The target was a protein from the Pseudomonas aeruginosa group, annotated as containing the N-terminal domain of the AbiEi antitoxin, a transcriptional regulator. The sequence used may represent just one domain.

Target sequence: MTRLKLIRVLNELAAQGIWCISHRNLGRLFGEAGKGLTVALARHSKDQLITRLGKGFYLVPNAPRPLNHLEQLANWLRPDDWFYLSLESALHEADWISQIPNRLTFMTSGRSYVYDTSVGIIEFVHTERSPDEWLPQTRLNDFRGIRIAPPELALQDLKRVGRNLDLVRPEDERD

The site spanned several helices, short strands and loops. On the target, a hydrophobic patch around Ile18 was accompanied by a basic stretch at Arg24 and Arg28, a helix bearing Asn75 and Trp76, and an acidic loop running from Arg78 to Trp82.

The binder was a nanobody of 112 residues, numbered sequentially along the chain, with binding loops CDR1, CDR2 and CDR3.

Starting design: EVQLVESGGGLVQAGGSLRLSCVASGIILDDSKMAWYRQPPGNERDWVATIGSRSALYADSVKGRFTVSRDNAKNTLYLQMNSLEPEDTATYYCWDSPFGIWGQGTLVTVSS

A model of the two together, with the target as the first chain:
């Protein structure tokens, strides 16, 4: 990839509202792969044309980040895993936990992992719940692009994980 | 801007088949999750199927009858609907995660 072609592609990504892109998707857009792509992106990163986010992702310069940028990143990080917002994040959004979480917390069909990135922290926690169990209980938030557990399910998930239960408001203070 | 346009809807008799298309304009990442939803007349929008980069998930009501697929070279999402029943009558929408964008919908009517 040339410097000028990279600048054009990055500008098109920004104009489409794409603020973050994977190494693989950059390769697809340029028709490049393997070591050649890796070397070219490393060179352009050293020249400050593009910034590494980590985990095979790059920040698109001058692209605005929407309020739901962590939800977007979660979807890009887990294209084949199913997940829903739960645990501390879902409980805090329902005012069942007063402490503001420092991350988004998801239950997932995939492996448990914490992505600690320069744009925020995303935690995935593995669950054995099948889609038949959690899909009827969760709701899609169209703007955020994720399904969200109601506080009752989020508390069940928190109990199964076995953490931060002391942060949950007493039942008579919830509602 | 990213836009989604559904097509392929129409009138079909029970037991018939139909293939819906959803064409995306703009830059679409090929590992984004995409989905089909449907809204039966006078009812809420129901989830039908979701496709990731390598796998798909289906609502129980359509398992074995419907197949979701994508052609990333054409920026197109497909829904192959077989063994259609009158209860499948709905406006079908495609949806793009993570941008949360809906198409305008395409009407499918299944007559008995």
């Amino acid at each position: 990839m040339t410097r000028l072609k990279l600048i054009r592609v990055l500008n098109e990504l920004a104009a489409q509202g794409i603020w973050c892109i994977s190494h693989r998707n950059l390769g697809r857009l340029f028709g490049e792969a393997g070591k050649g792509l890796t070397v070219a992106l490393a060179r352009h990163s050293k020249d400050q044309l593009i910034t590494r986010l980590g985990k095979g992702f790059y920040l698109v310069p001058n692209a605005p980040r929407p309020l739901n940028h962590l939800e977007q990143l979660a979807n890009w990080l887990r294209p084949d895993d199913w997940f829903y917002l739960s645990l501390e994040s879902a409980l805090h959004e329902a005012d069942w936990i007063s402490q503001i979480p420092n991350r988004l917390t998801f239950m997932t069909s995939g492996r448990s992992y914490v992505y600690d990135t320069s744009v925020g922290i995303i935690e995935f926690v593995h669950t054995e719940r099948s889609p038949d169990e959690w899909l009827p209980q969760t709701r899609l938030n169209d703007f955020r692009g994720i399904r969200i557990a109601p506080p009752e399910l989020a508390l069940q998930d928190l109990k199964r994980v076995g953490r931060n239960l002391d942060l949950v408001r007493p039942e008579d203070e919830r509602d | 801007e990213v836009q989604l346009v559904e097509s392929g809807g129409g009138l079909v008799q029970a037991g018939g088949s139909l293939r819906l298309s959803c064409v995306a304009s703009g830059i679409i990442l090929d590992d984004s999750k995409m989905a089909w939803y449907r809204q039966p007349p006078g009812n809420e929008r129901d989830w039908v199927a979701t496709i990731g980069s390598r796998s798909a998930l289906y609502a129980d009501s359509v398992k074995g009858r419907f197949t979701v697929s994508r052609d990333n070279a054409k920026n197109t999402l497909y829904l192959q609907m077989n063994s259609l029943e009158p209860e499948d009558t709905a406006t079908y929408y495609c949806w793009d995660s993570p941008f949360g964008i809906w198409g305008q919908g395409t009407l499918v009517t299944v007559s008995s």

All structures and effects described here were computed from models of the interface, and none was measured. Each step was made on the working design, the best one up to that point.

## Step 1: Thr50Phe

Thr50Phe, in CDR2, left the binder's predicted hold on the target looser than in the starting design. The threonine had rested against target Trp82, whereas the phenylalanine found no steady partner. Binder Lys33 also lost its hydrogen bond to the backbone of target Arg78, suggesting that the bulky ring disturbed its neighbor. The swap was dropped.

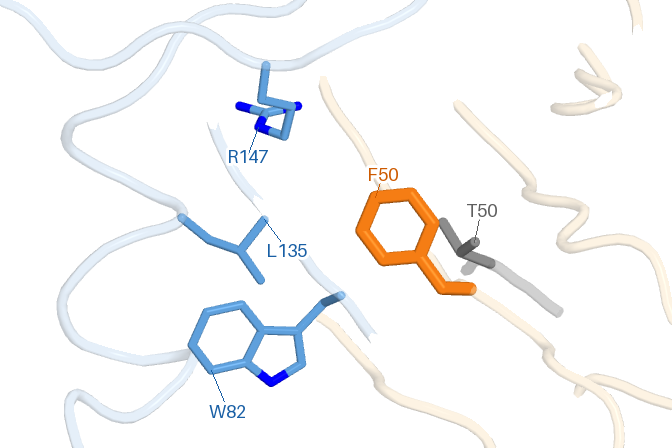
Thr50Phe near target Trp82, Leu135 and Arg147, with the old side chain gray, the new one orange and target residues blue. Dashes in these pictures mark polar contacts in a single prediction; the description keeps to bonds found in a majority of the models.

## Step 2: Ile28Glu and Ala56Ile

With Ile28Glu in CDR1 and Ala56Ile in CDR2, predicted binding was far poorer. Glutamate might seem a natural partner for target Arg28, but it only lay against it, forming no salt bridge and losing the backbone hydrogen bond Ile28 had made. Binder Ile27 came away from target Leu13, Gln16 and Ile18, while position 56 still only grazed target Trp82. A displaced CDR1 was a plausible cause, though neither swap was tested alone. Both were discarded.

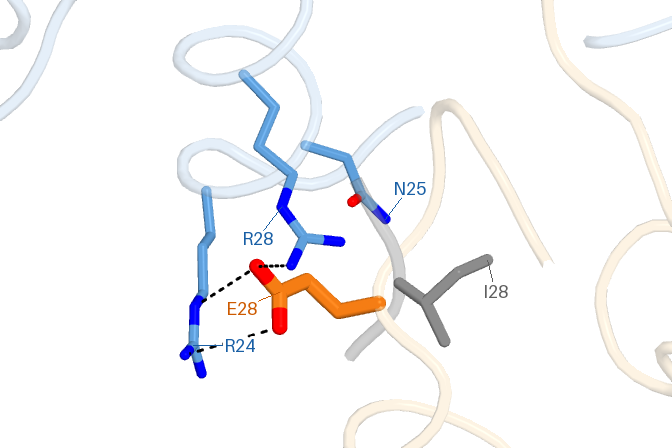
Ile28Glu near target Arg24, Asn25 and Arg28, with the old binder laid onto the new pose.

## Step 3: Ile27Val and Asp30Asn

According to the prediction, the variant with Ile27Val and Asp30Asn, both in CDR1, bound worse than the working design. Valine stayed on the target's hydrophobic patch, trading Gln16 for Leu29. Neutral asparagine could not keep the aspartate's salt bridges to target Arg24 and Arg28, and binder Leu29 slipped off target Trp76. The lost charge pairing may have mattered most, but the swaps were not separated. Neither was kept.

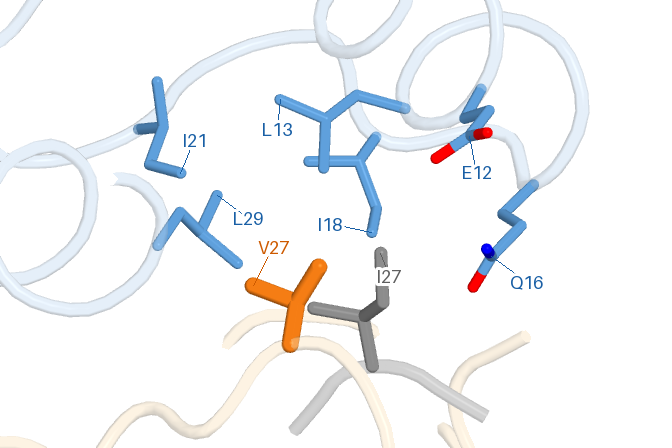
Ile27Val among target Leu13, Gln16, Ile18 and Leu29.

## Step 4: Leu29Asp

The modeled complex suggested that Leu29Asp, in CDR1, loosened binding. The leucine had touched target Asn25 and Trp76. Aspartate gained a hydrogen bond to Asn25 but gave up Trp76, and the polar bond apparently did not repay the lost hydrophobic contact. Leucine stayed.

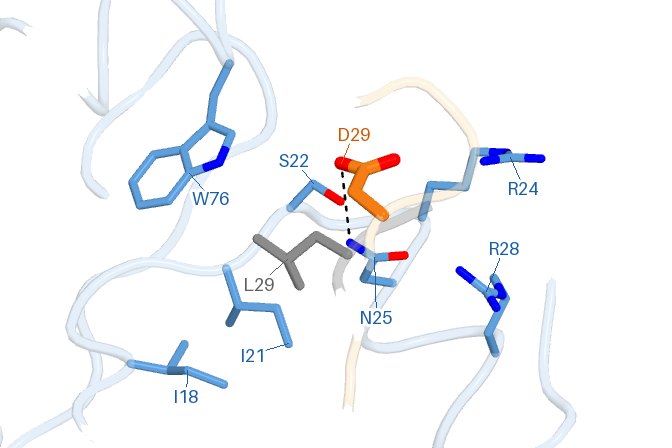
Leu29Asp beside target Asn25 and Trp76.

## Step 5: Gly52Phe

The bottom line on Gly52Phe, in CDR2, was essentially unchanged predicted binding. Glycine had only skimmed the target's acidic loop, while the ring spread over its Asp80, Asp81 and Trp82. Binder Lys33 gained a hydrogen bond to target Asn75, but it and binder Thr50 lost their contact with Trp82. The gains and losses seemed to cancel, and the swap was not adopted.

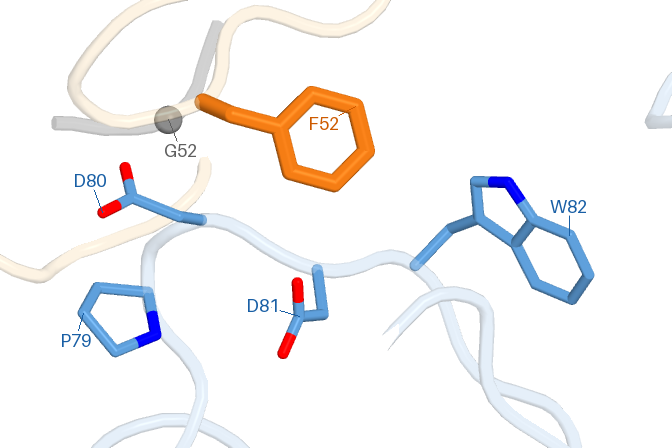
Gly52Phe next to target Pro79, Asp80, Asp81 and Trp82.

## Step 6: Lys33Phe and Ser53Arg

According to the structural model, Lys33Phe in CDR1 with Ser53Arg in CDR2 decreased binding. The lysine had hydrogen bonded to the backbone of target Arg78 and Asp81. Phenylalanine nestled against that loop but had no side-chain donor to offer. Arg53 formed a salt bridge with target Asp80, yet also came close to the like charge of target Arg24. Either drawback could have contributed, and the pair was set aside.

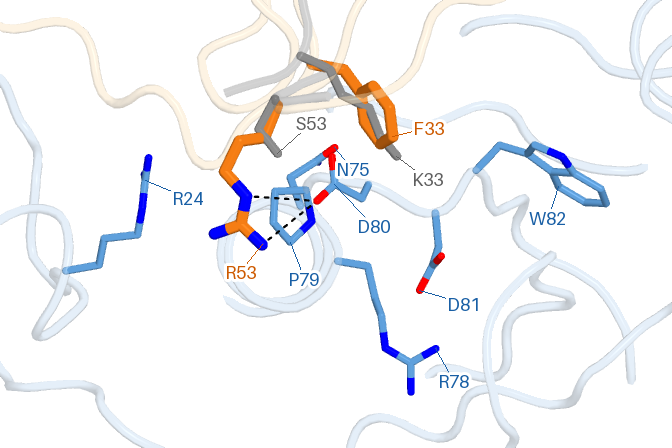
Lys33Phe and Ser53Arg with target Arg24 and the loop from Arg78 to Trp82.

## Step 7: Thr50Ile and Ser97Leu

Thr50Ile in CDR2 and Ser97Leu in CDR3 left the predicted hold tighter. Isoleucine, branched like threonine, preserved the contact with target Trp82. Leucine gave up the serine's hydrogen bond to target Asn75 and only brushed target Gly145, while binder Trp95 gained contact with target Asp142. These modest changes did not clearly explain the gain. Both swaps entered the working design.

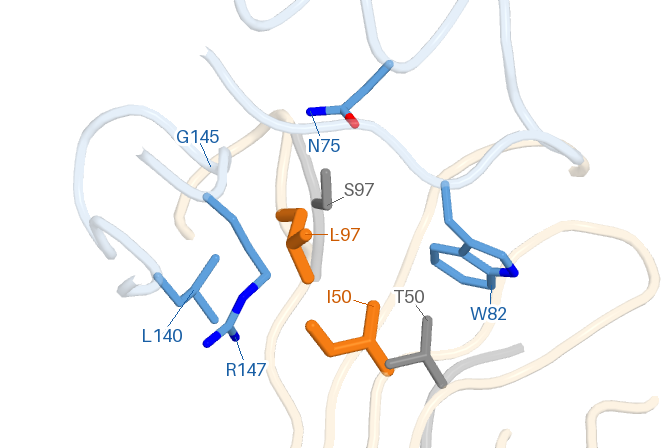
Thr50Ile and Ser97Leu near target Asn75, Trp82 and Gly145.

## Step 8: Leu29Phe and Ala56Phe

When Leu29Phe in CDR1 was combined with Ala56Phe in CDR2, binding was expected to be poorer. Leucine had fitted against target Ile21, Asn25 and Trp76, but the larger ring left them and made only glancing contact with target Arg28. Position 56 again gained little from extra bulk. As with aspartate at position 29, losing Trp76 was a possible cause, although here the second swap clouded the reading. Neither was retained.

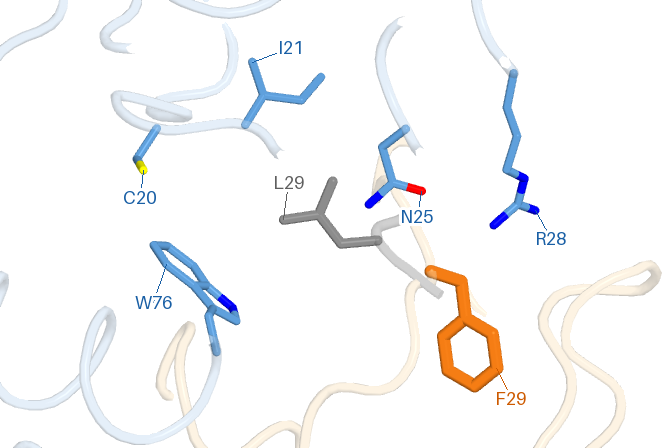
Leu29Phe near target Ile21, Asn25, Arg28 and Trp76.

## Step 9: Ile28Tyr and Ile50Thr

According to the prediction, the variant with Ile28Tyr in CDR1 and Ile50Thr in CDR2 bound better than the working design. Where Ile28 had offered a backbone hydrogen bond to target Arg28, tyrosine lay against target Arg24 and Arg28, and its backbone bonded to target Asn25. Binder Ile27 took over the backbone bond to Arg28. The restored Thr50 still touched target Trp82.

Aromatic rings sit well against arginine's flat, charged end, which may explain why tyrosine suited a spot where glutamate had found no salt bridge. The swaps came together, however, so the credit remained shared. Both were carried forward, alongside Leu97.

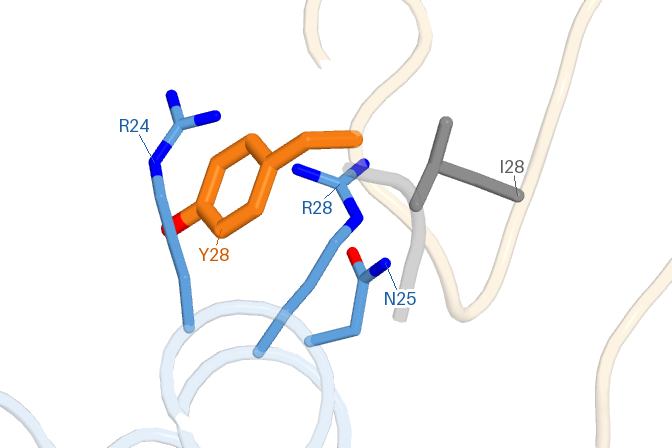
Ile28Tyr beside target Arg24, Asn25 and Arg28, with the old binder laid onto the new pose.

## Step 10: Lys33Trp and Thr50Val

The modeled complex suggested that Lys33Trp in CDR1 with Thr50Val in CDR2 greatly loosened binding. Tryptophan kept a hydrogen bond to the backbone of target Arg78 but lost the lysine's bonds to target Asn75 and the Asp81 backbone. Val50 left target Trp82, as did binder Ser55 and Leu57. Together with step 6, this hinted that a ring could not replace lysine's flexible, charged donor, though position 33 was never changed alone. The pair was dropped.

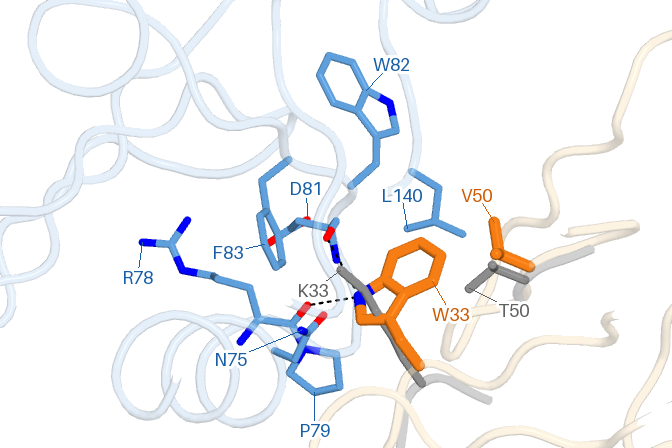
Lys33Trp and Thr50Val near target Asn75, Arg78, Asp81 and Trp82.

## Step 11: Pro98Asn

For Pro98Asn, in CDR3, the bottom line was improved predicted binding. Asparagine kept the proline's contacts with target Asn75 and Trp76 and added a hydrogen bond from its own backbone to Trp76. Proline restricts backbone shape and lacks an amide hydrogen, so replacing it may have let the loop make this bond. Binder Asp31 also gained a hydrogen bond to target Ser22. The swap joined the working design.

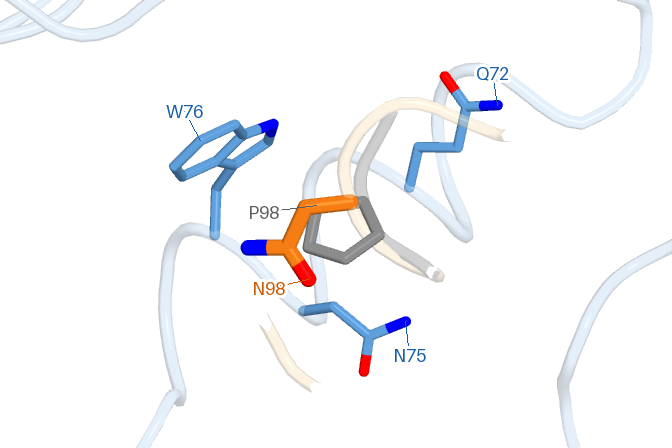
Pro98Asn beside target Gln72, Asn75 and Trp76.

## Step 12: Asp31Thr and Leu57Ser

According to the structural model, Asp31Thr in CDR1 with Leu57Ser in CDR2 sharply decreased binding. Threonine kept a hydrogen bond to target Asn25 but lost the aspartate's salt bridge to target Arg24, its bond to Ser22 and its contact with Trp76. Serine, small and polar, abandoned the target's Trp82, Pro131 and Leu135, which leucine had covered. Binder Arg54 also lost its salt bridge to target Asp80. With damage in both loops, neither swap could be singled out, and both were discarded.

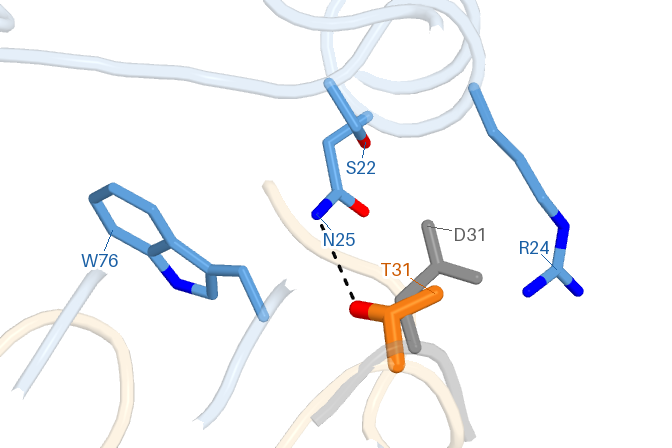
Asp31Thr near target Ser22, Arg24, Asn25 and Trp76.

## Step 13: Thr50Phe and Tyr58Ala

Thr50Phe and Tyr58Ala, both in CDR2, left the predicted hold looser. This time the phenylalanine reached target Trp82 and Leu140, while alanine lost the tyrosine's faint contact with target Leu135. As in step 1, binder Lys33 lost a hydrogen bond, now to target Asn75. A ring at position 50 may therefore have unsettled the lysine even when it found partners of its own. The working design stood.

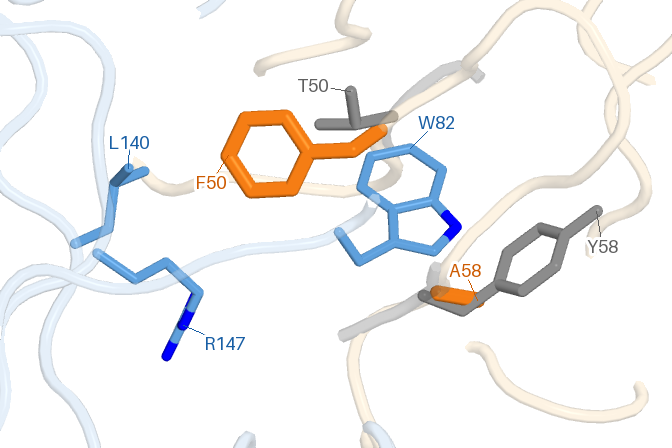
Thr50Phe and Tyr58Ala with target Trp82, Leu140 and Arg147.

## Step 14: Ser55Phe

With Ser55Phe in CDR2, predicted binding was comparable. The serine's hydrogen bond to target Trp82 gave way to ring contacts with target Asp80, Asp81 and Trp82, while binder Lys33, Thr50 and Leu57 lost touch with Trp82. As at position 52, the ring seemed mainly to replace existing contacts. Serine remained.

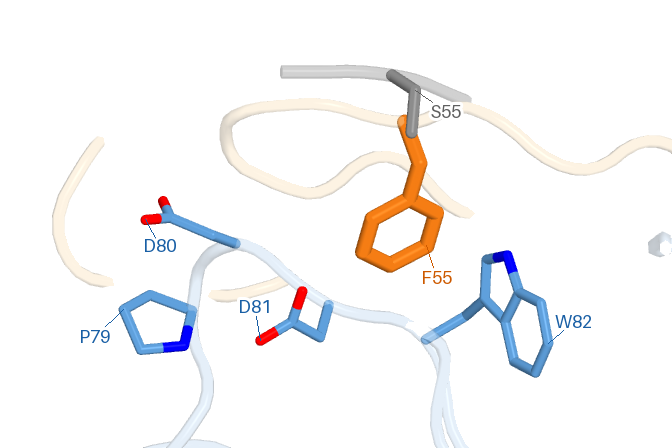
Ser55Phe next to target Asp80, Asp81 and Trp82.

## Step 15: Ser55Lys and Phe99Ser

According to the prediction, the variant with Ser55Lys in CDR2 and Phe99Ser in CDR3 bound far worse. Lysine lay against target Trp82 without the serine's hydrogen bond and formed no salt bridge with the acidic loop. Phe99 had spanned target Ile18, Ile21 and Trp76, whereas serine reached only Ile18. Since step 14 had given up the same hydrogen bond at no clear net cost, the lost hydrophobic cover was the likelier cause, though this was not isolated. Neither swap was kept.

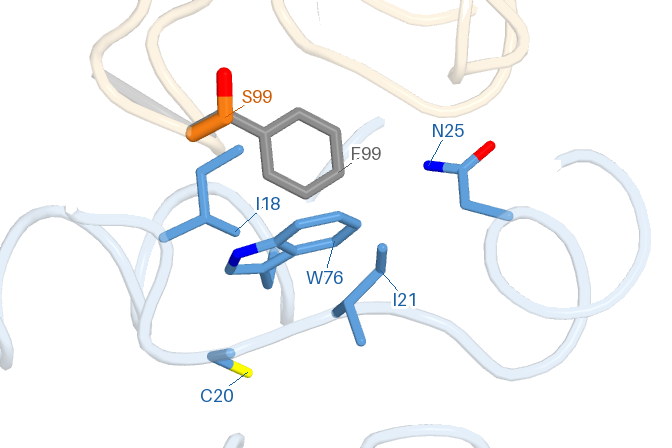
Phe99Ser near target Ile18, Ile21 and Trp76.

## The resulting design

The best design was the one from step 11, carrying Ile28Tyr, Ser97Leu and Pro98Asn. Its interface was modeled with confidence, and it was predicted to bind far better than the starting design.

Final design: EVQLVESGGGLVQAGGSLRLSCVASGIYLDDSKMAWYRQPPGNERDWVATIGSRSALYADSVKGRFTVSRDNAKNTLYLQMNSLEPEDTATYYCWDLNFGIWGQGTLVTVSS

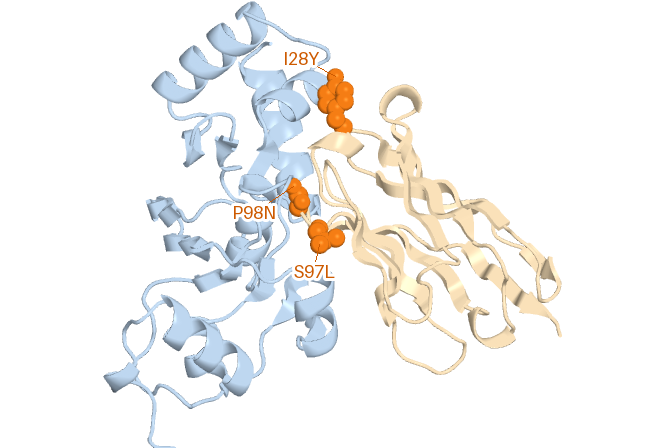
The whole final complex, with the target pale blue, the binder pale orange and the side chains that differ from the start as orange spheres.

## What this target wants

At the target's basic stretch, the predictions favored an aromatic binder residue at position 28 and aspartates at 30 and 31 to pair with target Arg24. Along the acidic loop, they favored binder Lys33 as a hydrogen-bond donor, with binder Ser53 and Arg54 meeting target Asp80. Around target Trp82, they favored a compact threonine or isoleucine at binder position 50 and leucine at 57. In CDR3, they favored Leu97, a backbone able to hydrogen bond to target Trp76 at position 98, and a large hydrophobic side chain at 99. Of these preferences, Asn98 had the most direct support, since most others rested on paired swaps or contacts alone.

The predictions argued against rings at binder positions 33 and 50, glutamate at 28, neutralizing the CDR1 aspartates, and shrinking Leu57 or Phe99 to serine. They also preferred binder Leu29 to aspartate or phenylalanine, although it was no longer a main contact in the final model. Rings at binder positions 52 and 55 brought no predicted gain, apparently because they displaced neighbors already in contact with target Trp82.